Mutating an antibody Fv against a Nocardioides haloacid dehalogenase

The target is haloacid dehalogenase from Nocardioides, possibly a single domain of it: MVGHVLLDADGVLQRHPVGWVEAAAAYVGDDAATFFSDVTAHERDLLTGGDGFPAVLAAVLEKYGVAASADEVYRAVWLTIEPVAGTVALVHRLRGLGLGVHLATNQQTGRAAHMRAELGYDDLFDESFYSCEVGAAKPDPAFFGAALDRLAVPAPNVLFVDDSATNVTAAREVGLAAECWHLDEGLGVLTERLAAHGVLV

The starting Fv, with each chain numbered sequentially: VH: EVQLQQSGPELVKPGASVKMSCKASGYTFTYFYMHWNKQSHGKSLEWIGYIYPFVEFTGYNHKFKGKATLTVDKSSSTAYMDVRTLTSEDSAVYYCGRIVSKSLDYWGQGTTLTVSS VL: DVLMTQTPLSLPVSLGDQASISCRSSQTLLRSNGDNLLEWYLQKPGQSPKLLIYKASNRFSGVPDRFSGSGSGTDFTLKISRVEAEDLGVYYCFQTFQLPFTFGGGTKLEIK

Structure prediction before any mutation:
């Protein structure tokens, strides 16, 4: 019986208000998509901890000839985060049913600190699992294992929701219930997927 | 720095209503729960309820349902509590605060309500 | 509702003494993950309450290490290893395990 829900952040709980690529375009114009791809390719190595992301961002900004500081660009693109009201309301409904509701996100250290301090997620969620704090990142089984150990519950009692099919497959291989969902599909789709696991909102 | 500034003391007659305020600064008001507590003179604290401003979700202690109503104005970062049908039992200091938090704990200075005939 | 019972109601001390305050809940505050959802607050005279301890034993940021919390399930203790003048006031335990959230009746720490 599902007693816990584990939610992804980006694409499920939160978004950039104008879009990540669009925000980057303010600094790199038509190169925004390539710029963002260059930065995020380097970011993957940093999702398991460490504080190297500012240096990566600074190097890519230099490559694109951006005059703005790394701190300015980081705040505008990575720290400008909008929680999605529909998903937040769903968190409250799930907790009202007596379920544990938790955050499970791949994050670099600076962004995780911002999310905790400025977006109030430590109060919204029962537990928050940031890859940079766990020391392992989705889809690594160690990420899910660490979450299960902290929650002290069997894997089948946890329903994982993420917008990445790769992450969903990895969660299932560990024994979690899992559903792939992106906020653009609408909450009606998610509600149907939750109901398939006996979670009736 | 975080500050919660509550409205001034109220002296009201039985049967009336009062609306008190709690203005927040120094943090992102909309993403954090605001709790309200009552402390009668010489007595312990009672938890009244909370509001989560972003989606205006509320939870109430059953003892205060119908008595207290929690609202917010997100544009001014202000939480409100309306207490209706006042009796002498409602005389207390009322606190807004972030009482239950993993990382933050801030309280307003309190609003003294005196209900006197 | 979860009843929170504090003892003693008043605790007279001399500065430098150790102090110990008890809180008992009418049901367990222990989650399956091992967390005890019990907090300790201090309300100094004329001030609003301030958080000292969360999850029974974790000191909140800026709280001196002379404060320690212990206990599990239904029985909890706050200890002050050496009482200072700034520690005087009323101590409250508070549970967030189950709605409605409830406070203990308070323990007044005061000079003999």
């Amino acid at each position: 019986m599902v007693g816990h829900v584990l939610l992804d952040a980006d694409g499920v709980l939160q978004r950039h208000p104008v879009g990540w690529v669009e925000a980057a375009a303010a600094y790199v114009g038509d190169d925004a998509a390539t710029f963002f791809s260059d930065v995020t390719a380097h970011e993957r190595d940093l999702l398991t901890g460490g504080d190297g992301f500012p240096a990566v961002l600074a190097a890519v900004l230099e490559k694109y000839g951006v005059a703005a500081s790394a701190d300015e660009v980081y705040r505008a693109v990575w720290l400008t985060i909008e929680p999605v009201a529909g998903t937040v309301a769903l968190v409250h409904r799930l907790r009202g049913l007596g379920l544990g509701v938790h955050l499970a996100t791949n994050q670099q250290t600076g962004r995780a600190a911002h999310m905790r301090a400025e977006l109030g997620y430590d109060d919204l969620f029962d537990e928050s699992f940031y890859s940079c704090e766990v020391g392992a990142a989705k889809p690594d089984p160690a990420f899910f294992g660490a979450a299960l150990d902290r929650l002290a519950v069997p894997a089948p009692n946890v329903l994982f929701v993420d917008d990445s099919a790769t992450n969903v497959t990895a969660a299932r291989e560990v024994g979690l219930a899992a559903e792939c969902w992106h906020l653009d599909e609408g909450l009606g789709v998610l509600t149907e997927r939750l109901a398939a696991h006996g979670v009736l909102v | 720095e975080v500050q919660l500034q509550q409205s001034g003391p109220e002296l009201v007659k039985p049967g009336a209503s009062v609306k008190m305020s709690c203005k927040a600064s120094g943090y992102t008001f909309t993403y954090f729960y605001m709790h309200w507590n009552k402390q009668s003179h010489g007595k312990s604290l009672e938890w009244i309820g909370y509001i989560y401003p972003f989606v205006e979700f509320t939870g109430y202690n059953h003892k205060f349902k119908g008595k207290a109503t929690l609202t917010v104005d997100k544009s001014s970062s202000t939480a409100y509590m309306d207490v209706r049908t006042l009796t002498s039992e409602d005389s207390a200091v009322y606190y807004c605060g972030r009482i239950v938090s993993k990382s933050l704990d801030y309280w307003g200075q309190g609003t003294t309500l005196t209900v006197s005939s | 509702d979860v009843l929170m019972t504090q003892t003693p109601l008043s605790l007279p001390v001399s500065l430098g003494d150790q102090a110990s305050i008890s809180c008992r809940s009418s049901q367990t505050l222990l989650r399956s993950n091992g967390d005890n959802l019990l907090e300790w607050y201090l309300q100094k005279p004329g001030q609003s309450p301030k958080l000292l301890i969360y999850k029974a034993s974790n000191r909140f940021s800026g709280v001196p290490d002379r404060f320690s919390g212990s206990g599990s399930g239904t029985d909890f203790t706050l200890k002050i290893s050496r009482v200072e003048a700034e520690d005087l006031g009323v101590y409250y335990c508070f549970q967030t395990f189950q709605l409605p959230f409830t406070f203990g009746g308070g323990t007044k720490l005061e000079i003999k």

All structures and binding changes here were computed from predicted interfaces, and none were measured.

The first mutant was light-chain S32I, in CDR-L1, where Ser32 only grazed target Leu151 and Ala152. Predicted binding was far weaker than for the starting design, and the model could not place the antibody reliably. Such light contact hardly explains the loss, though a bulky, branched side chain may have distorted the loop.

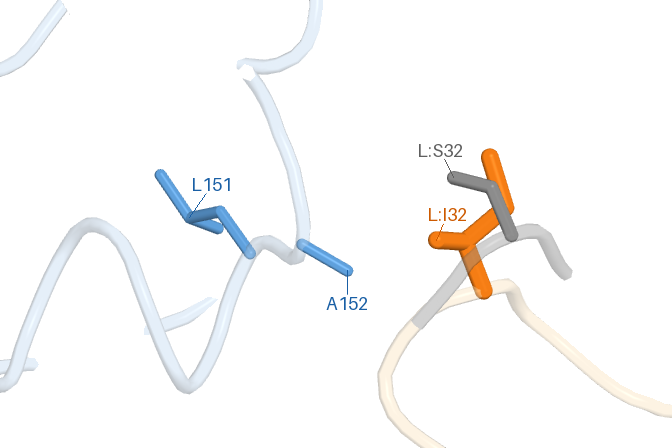
Light-chain S32I near target Leu151 and Ala152, with the old side chain in gray, the new one in orange and target residues in blue. Here and below, any dashes link polar atoms that lie close in one sampled model; some don't hold up in repeat predictions, and the text doesn't count them.

Heavy-chain K102N changed a CDR-H3 lysine that lay against target Asp122 and hydrogen-bonded to the backbone of target Asp122 and Phe125. Its own backbone bonded to target Asp123. This mutant ranked far worse and gave no dependable structure. Asparagine is probably too short to reach those backbone groups, and it brings no positive charge to an acidic patch.

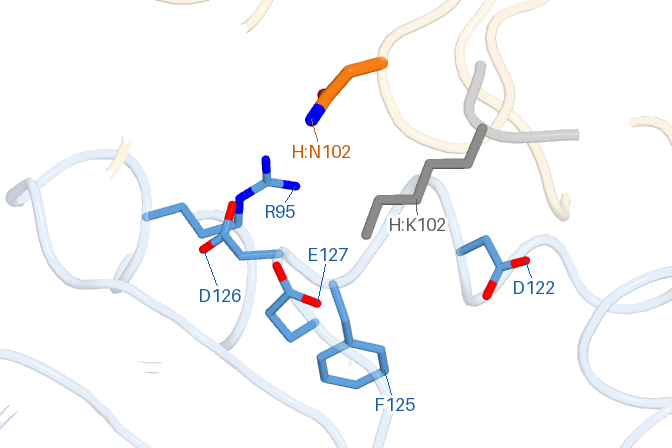
Heavy-chain K102N overlaid on the earlier pose, near target Asp122 and Phe125.

Heavy-chain F32N replaced a CDR-H1 ring that rested on target Glu118 and Gly120. It was predicted to bind worse, with an uncertain binding mode. Glycine leaves the backbone exposed, and a flat ring likely covers that surface better than a small amide.

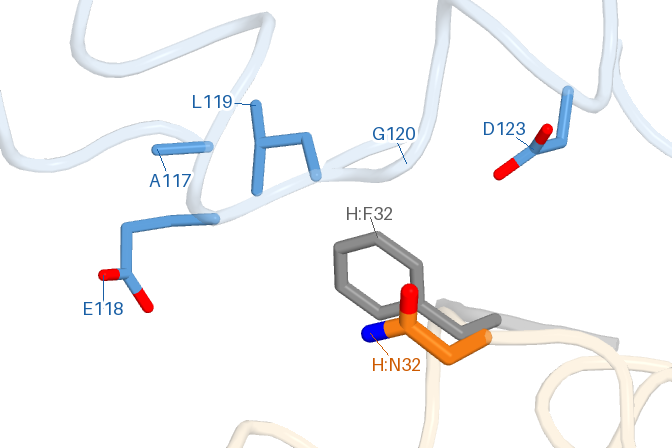
Heavy-chain F32N near target Glu118 and Gly120.

Next door, heavy-chain Y33S removed a tyrosine that hydrogen-bonded to target His92 and sat against both His92 and Asp123. The mutation was predicted to destabilize the complex greatly, and no trustworthy pose emerged. Serine keeps a hydroxyl, but presumably lacks the reach and surface to bridge those residues.

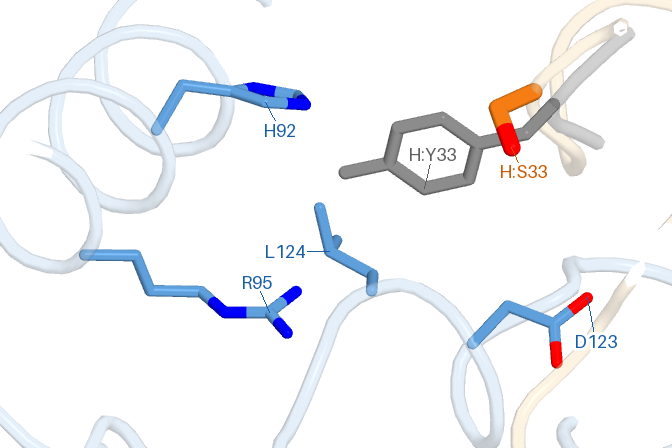
Heavy-chain Y33S overlaid on the earlier pose, near target His92 and Asp123.

Heavy-chain Y31F took the hydroxyl off a CDR-H1 tyrosine touching target Pro83 and Leu119. It ranked far worse, and its placement was unresolved. The contacts don't explain this, since the ring remained and no hydrogen bond to the target had been seen here.

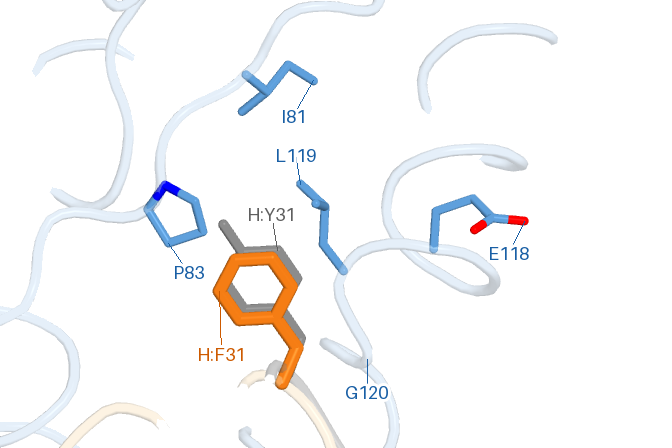
Heavy-chain Y31F near target Pro83 and Leu119.

In CDR-H2, heavy-chain F54L replaced a phenylalanine spread across target Pro83, Val84, Ala85 and Val88. Predicted binding was much stronger, and this mutant became the running best. Leu54 kept only the contact with Val88, so a broader footprint was not the reason. Perhaps the ring had crowded the start of this target helix, while leucine stayed hydrophobic and let the loop settle.

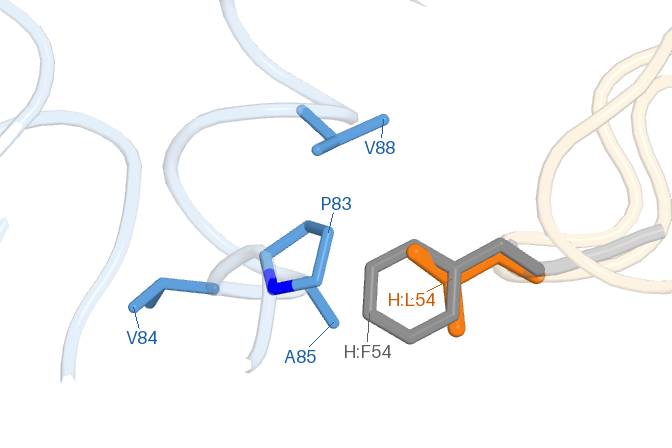
Heavy-chain F54L beside target Pro83, Val84, Ala85 and Val88.

Heavy-chain Y31F was then tried on top of F54L, with Tyr31 still lying against target Pro83 and Leu119. It was predicted to bind far worse than the running best, again without a reliable pose. The same result in both backgrounds suggests that the hydroxyl matters to the model, though its role was unclear.

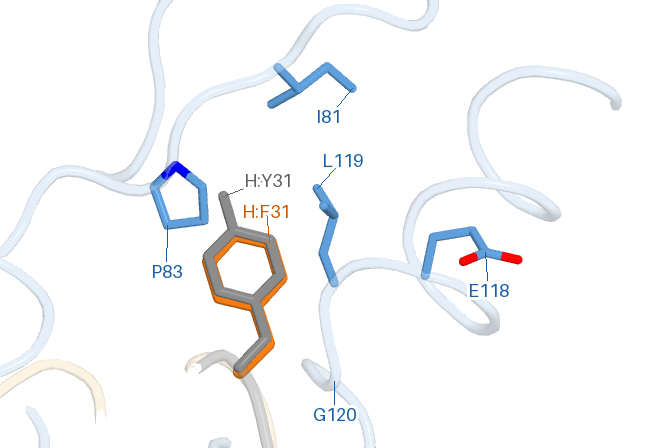
Heavy-chain Y31F overlaid on the F54L pose, near target Pro83 and Leu119.

Heavy-chain T28S trimmed a methyl group from a CDR-H1 threonine that just brushed target Glu118. Predicted binding was essentially unchanged, and the mutation was not kept. Ser28 brushed Glu118 in the same way, as might be expected at the rim of an interface. Elsewhere, light-chain Ser32 lost a hydrogen bond to the backbone of target Leu151, at no apparent net cost.

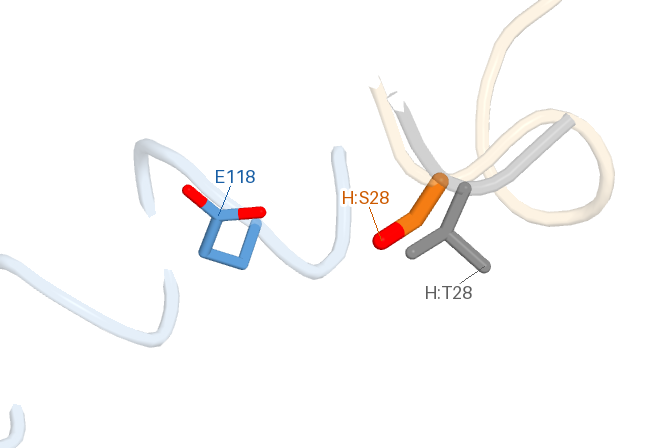
Heavy-chain T28S near target Glu118.

Heavy-chain V55M lengthened a CDR-H2 valine nestled against target Ala85, Val88 and Ala89. The mutant ranked far worse, and the model settled on no convincing arrangement. These small side chains form a shallow hydrophobic face on a helix, which may leave little room for methionine.

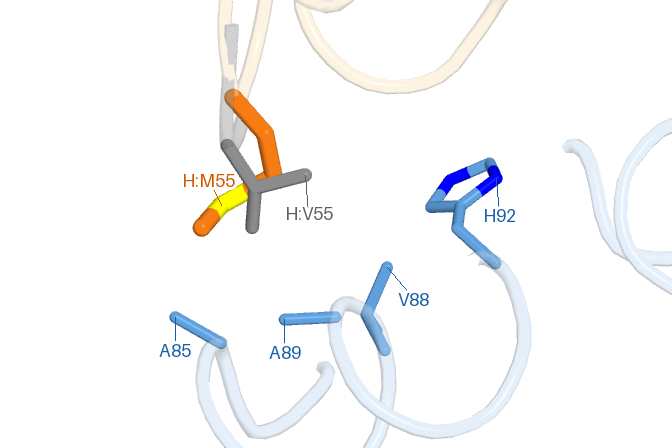
Heavy-chain V55M beside target Ala85, Val88 and Ala89.

Heavy-chain L54V shortened the leucine that leaned on target Val88. Predicted binding became much weaker, with no dependable pose. Smaller was therefore not simply better at this position. Valine may fall short of Val88, or its branching next to the backbone may strain the loop.

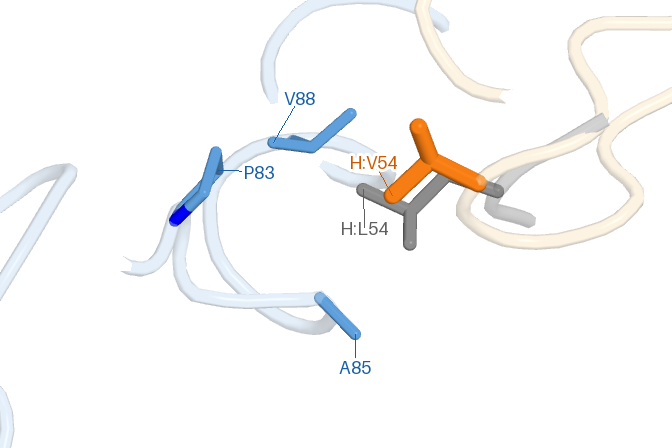
Heavy-chain L54V near target Pro83, Ala85 and Val88.

Heavy-chain F32P returned to the phenylalanine covering target Glu118 and Gly120. It was predicted to destabilize the complex severely, and the binding mode was uncertain. Like asparagine, proline gives up the aromatic surface. It also restricts the backbone, which could displace the neighboring heavy-chain Tyr31 and Tyr33.

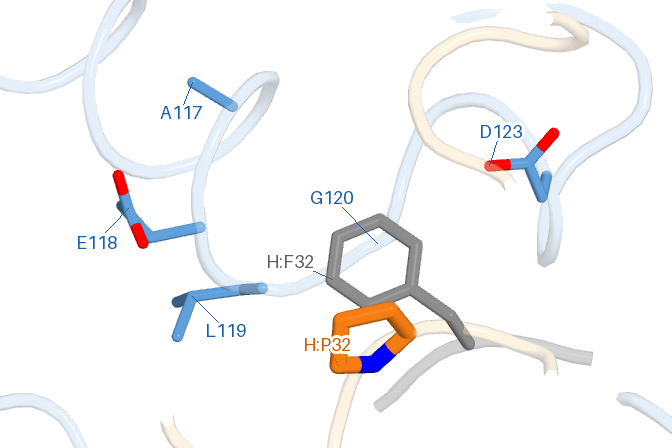
Heavy-chain F32P near target Glu118 and Gly120.

Heavy-chain D105L changed a CDR-H3 aspartate that had no consistent contact with the target. This mutant ranked better and became the running best, carrying F54L/D105L. Leu105 made no consistent contact either, but the backbone of heavy-chain Ser101 gained a hydrogen bond to target Asp123, while light-chain Ser32 lost its bond to the target Leu151 backbone. The benefit was probably indirect, through a shift in CDR-H3 or the removal of negative charge from a loop facing acidic residues.

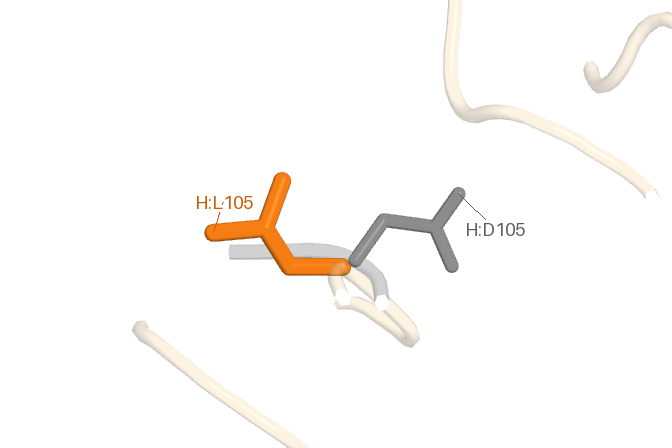
Heavy-chain D105L, with no target residue near enough to show.

Heavy-chain V55K put a long, charged side chain in place of the valine, which now touched target Ala85 and Val88. It was predicted to bind far worse and could not be placed with confidence. Lysine likely shared methionine's problem of length, and its charge would find no partner on this nonpolar patch.

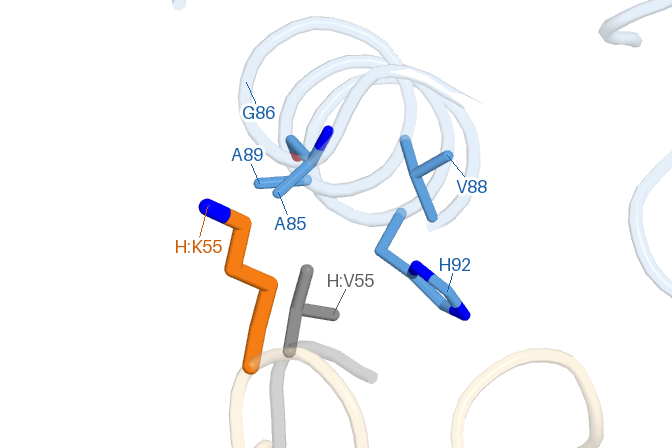
Heavy-chain V55K overlaid on the earlier pose, near target Ala85 and Val88.

Heavy-chain R98D reversed the charge at the base of CDR-H3, where Arg98 made only glancing contact with target Ala117. Predicted binding was far weaker, and no reliable structure resulted. That contact seems too slight to account for it. Arginine here often supports the loop's shape, and an aspartate might also be repelled by the acidic target surface.

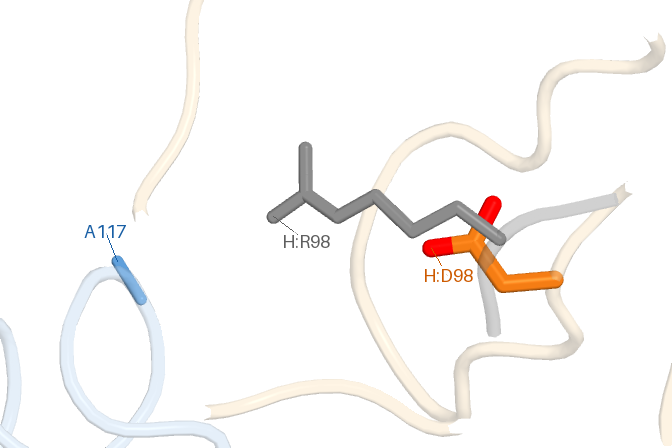
Heavy-chain R98D overlaid on the earlier pose, near target Ala117.

Heavy-chain V55F offered an aromatic ring where valine met target Ala85 and Val88. It ranked far worse, with the pose left in doubt. Taken with methionine and lysine, this suggests a size limit that hydrophobic character cannot overcome.

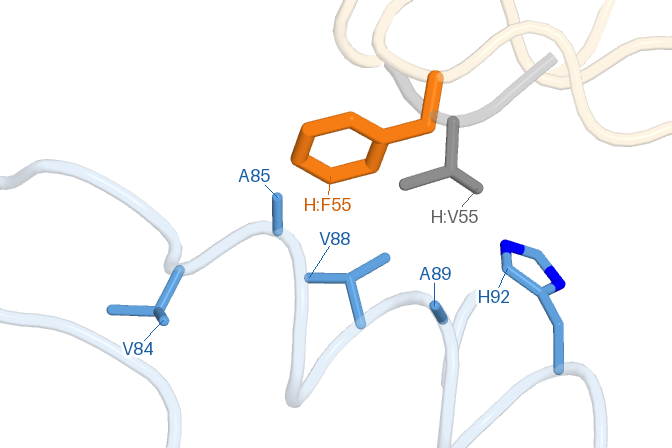
Heavy-chain V55F beside target Ala85 and Val88.

Heavy-chain I99L moved the branch point of a CDR-H3 side chain resting against target Asp123. The mutation was predicted to stabilize the complex and was kept. Leu99 touched the same residue, so the contacts don't explain the gain, though leucine may fit more comfortably within the loop.

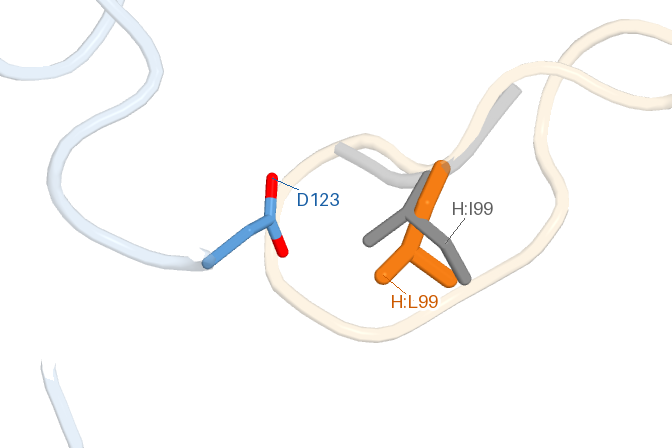
Heavy-chain I99L beside target Asp123.

The overall best design was heavy-chain F54L/I99L/D105L, with the light chain unchanged. It had a confidently modelled interface and was predicted to bind far better than the start.

Its sequence: VH: EVQLQQSGPELVKPGASVKMSCKASGYTFTYFYMHWNKQSHGKSLEWIGYIYPLVEFTGYNHKFKGKATLTVDKSSSTAYMDVRTLTSEDSAVYYCGRLVSKSLLYWGQGTTLTVSS VL: DVLMTQTPLSLPVSLGDQASISCRSSQTLLRSNGDNLLEWYLQKPGQSPKLLIYKASNRFSGVPDRFSGSGSGTDFTLKISRVEAEDLGVYYCFQTFQLPFTFGGGTKLEIK

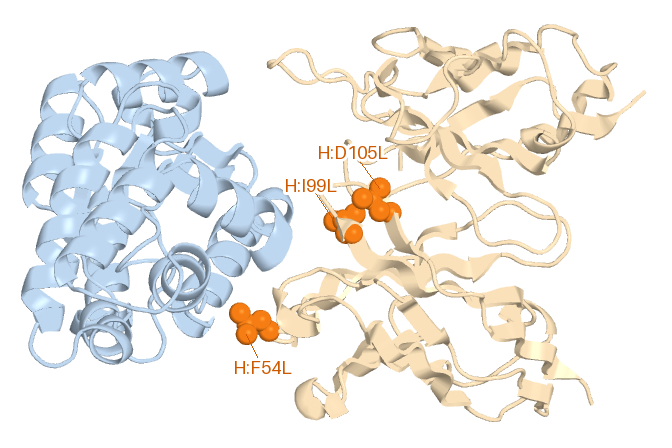
The final complex, with the target in pale blue, the antibody in pale orange and the mutated side chains as orange spheres.

Against this target, the predictions favor modestly sized aliphatic residues on the helix face formed by Ala85, Val88 and Ala89, namely heavy-chain Leu54 and Val55. They also favor an aromatic CDR-H1, with heavy-chain Tyr31 on target Pro83 and Leu119, Phe32 over target Glu118 and Gly120, and Tyr33 hydrogen-bonded to target His92. Heavy-chain Tyr52 and Phe57 also met His92, but were never varied.

Around target Asp122, Asp123 and Phe125, the models favor the long, positive heavy-chain Lys102, along with leucines at heavy-chain 99 and 105 and a backbone bond from Ser101. On the light-chain side, Asn33 hydrogen-bonded to target Glu127 and Asp35 formed a salt bridge with target Arg150, though neither position was tested.

The predictions argue against enlarging heavy-chain Val55, using valine or phenylalanine at heavy-chain 54, stripping the CDR-H1 rings or the Tyr31 hydroxyl, swapping heavy-chain Lys102 for asparagine, and putting an acid at heavy-chain 98 or isoleucine at light-chain 32. Most of those mutants had no reliable pose, so the structural reasons remain inferences.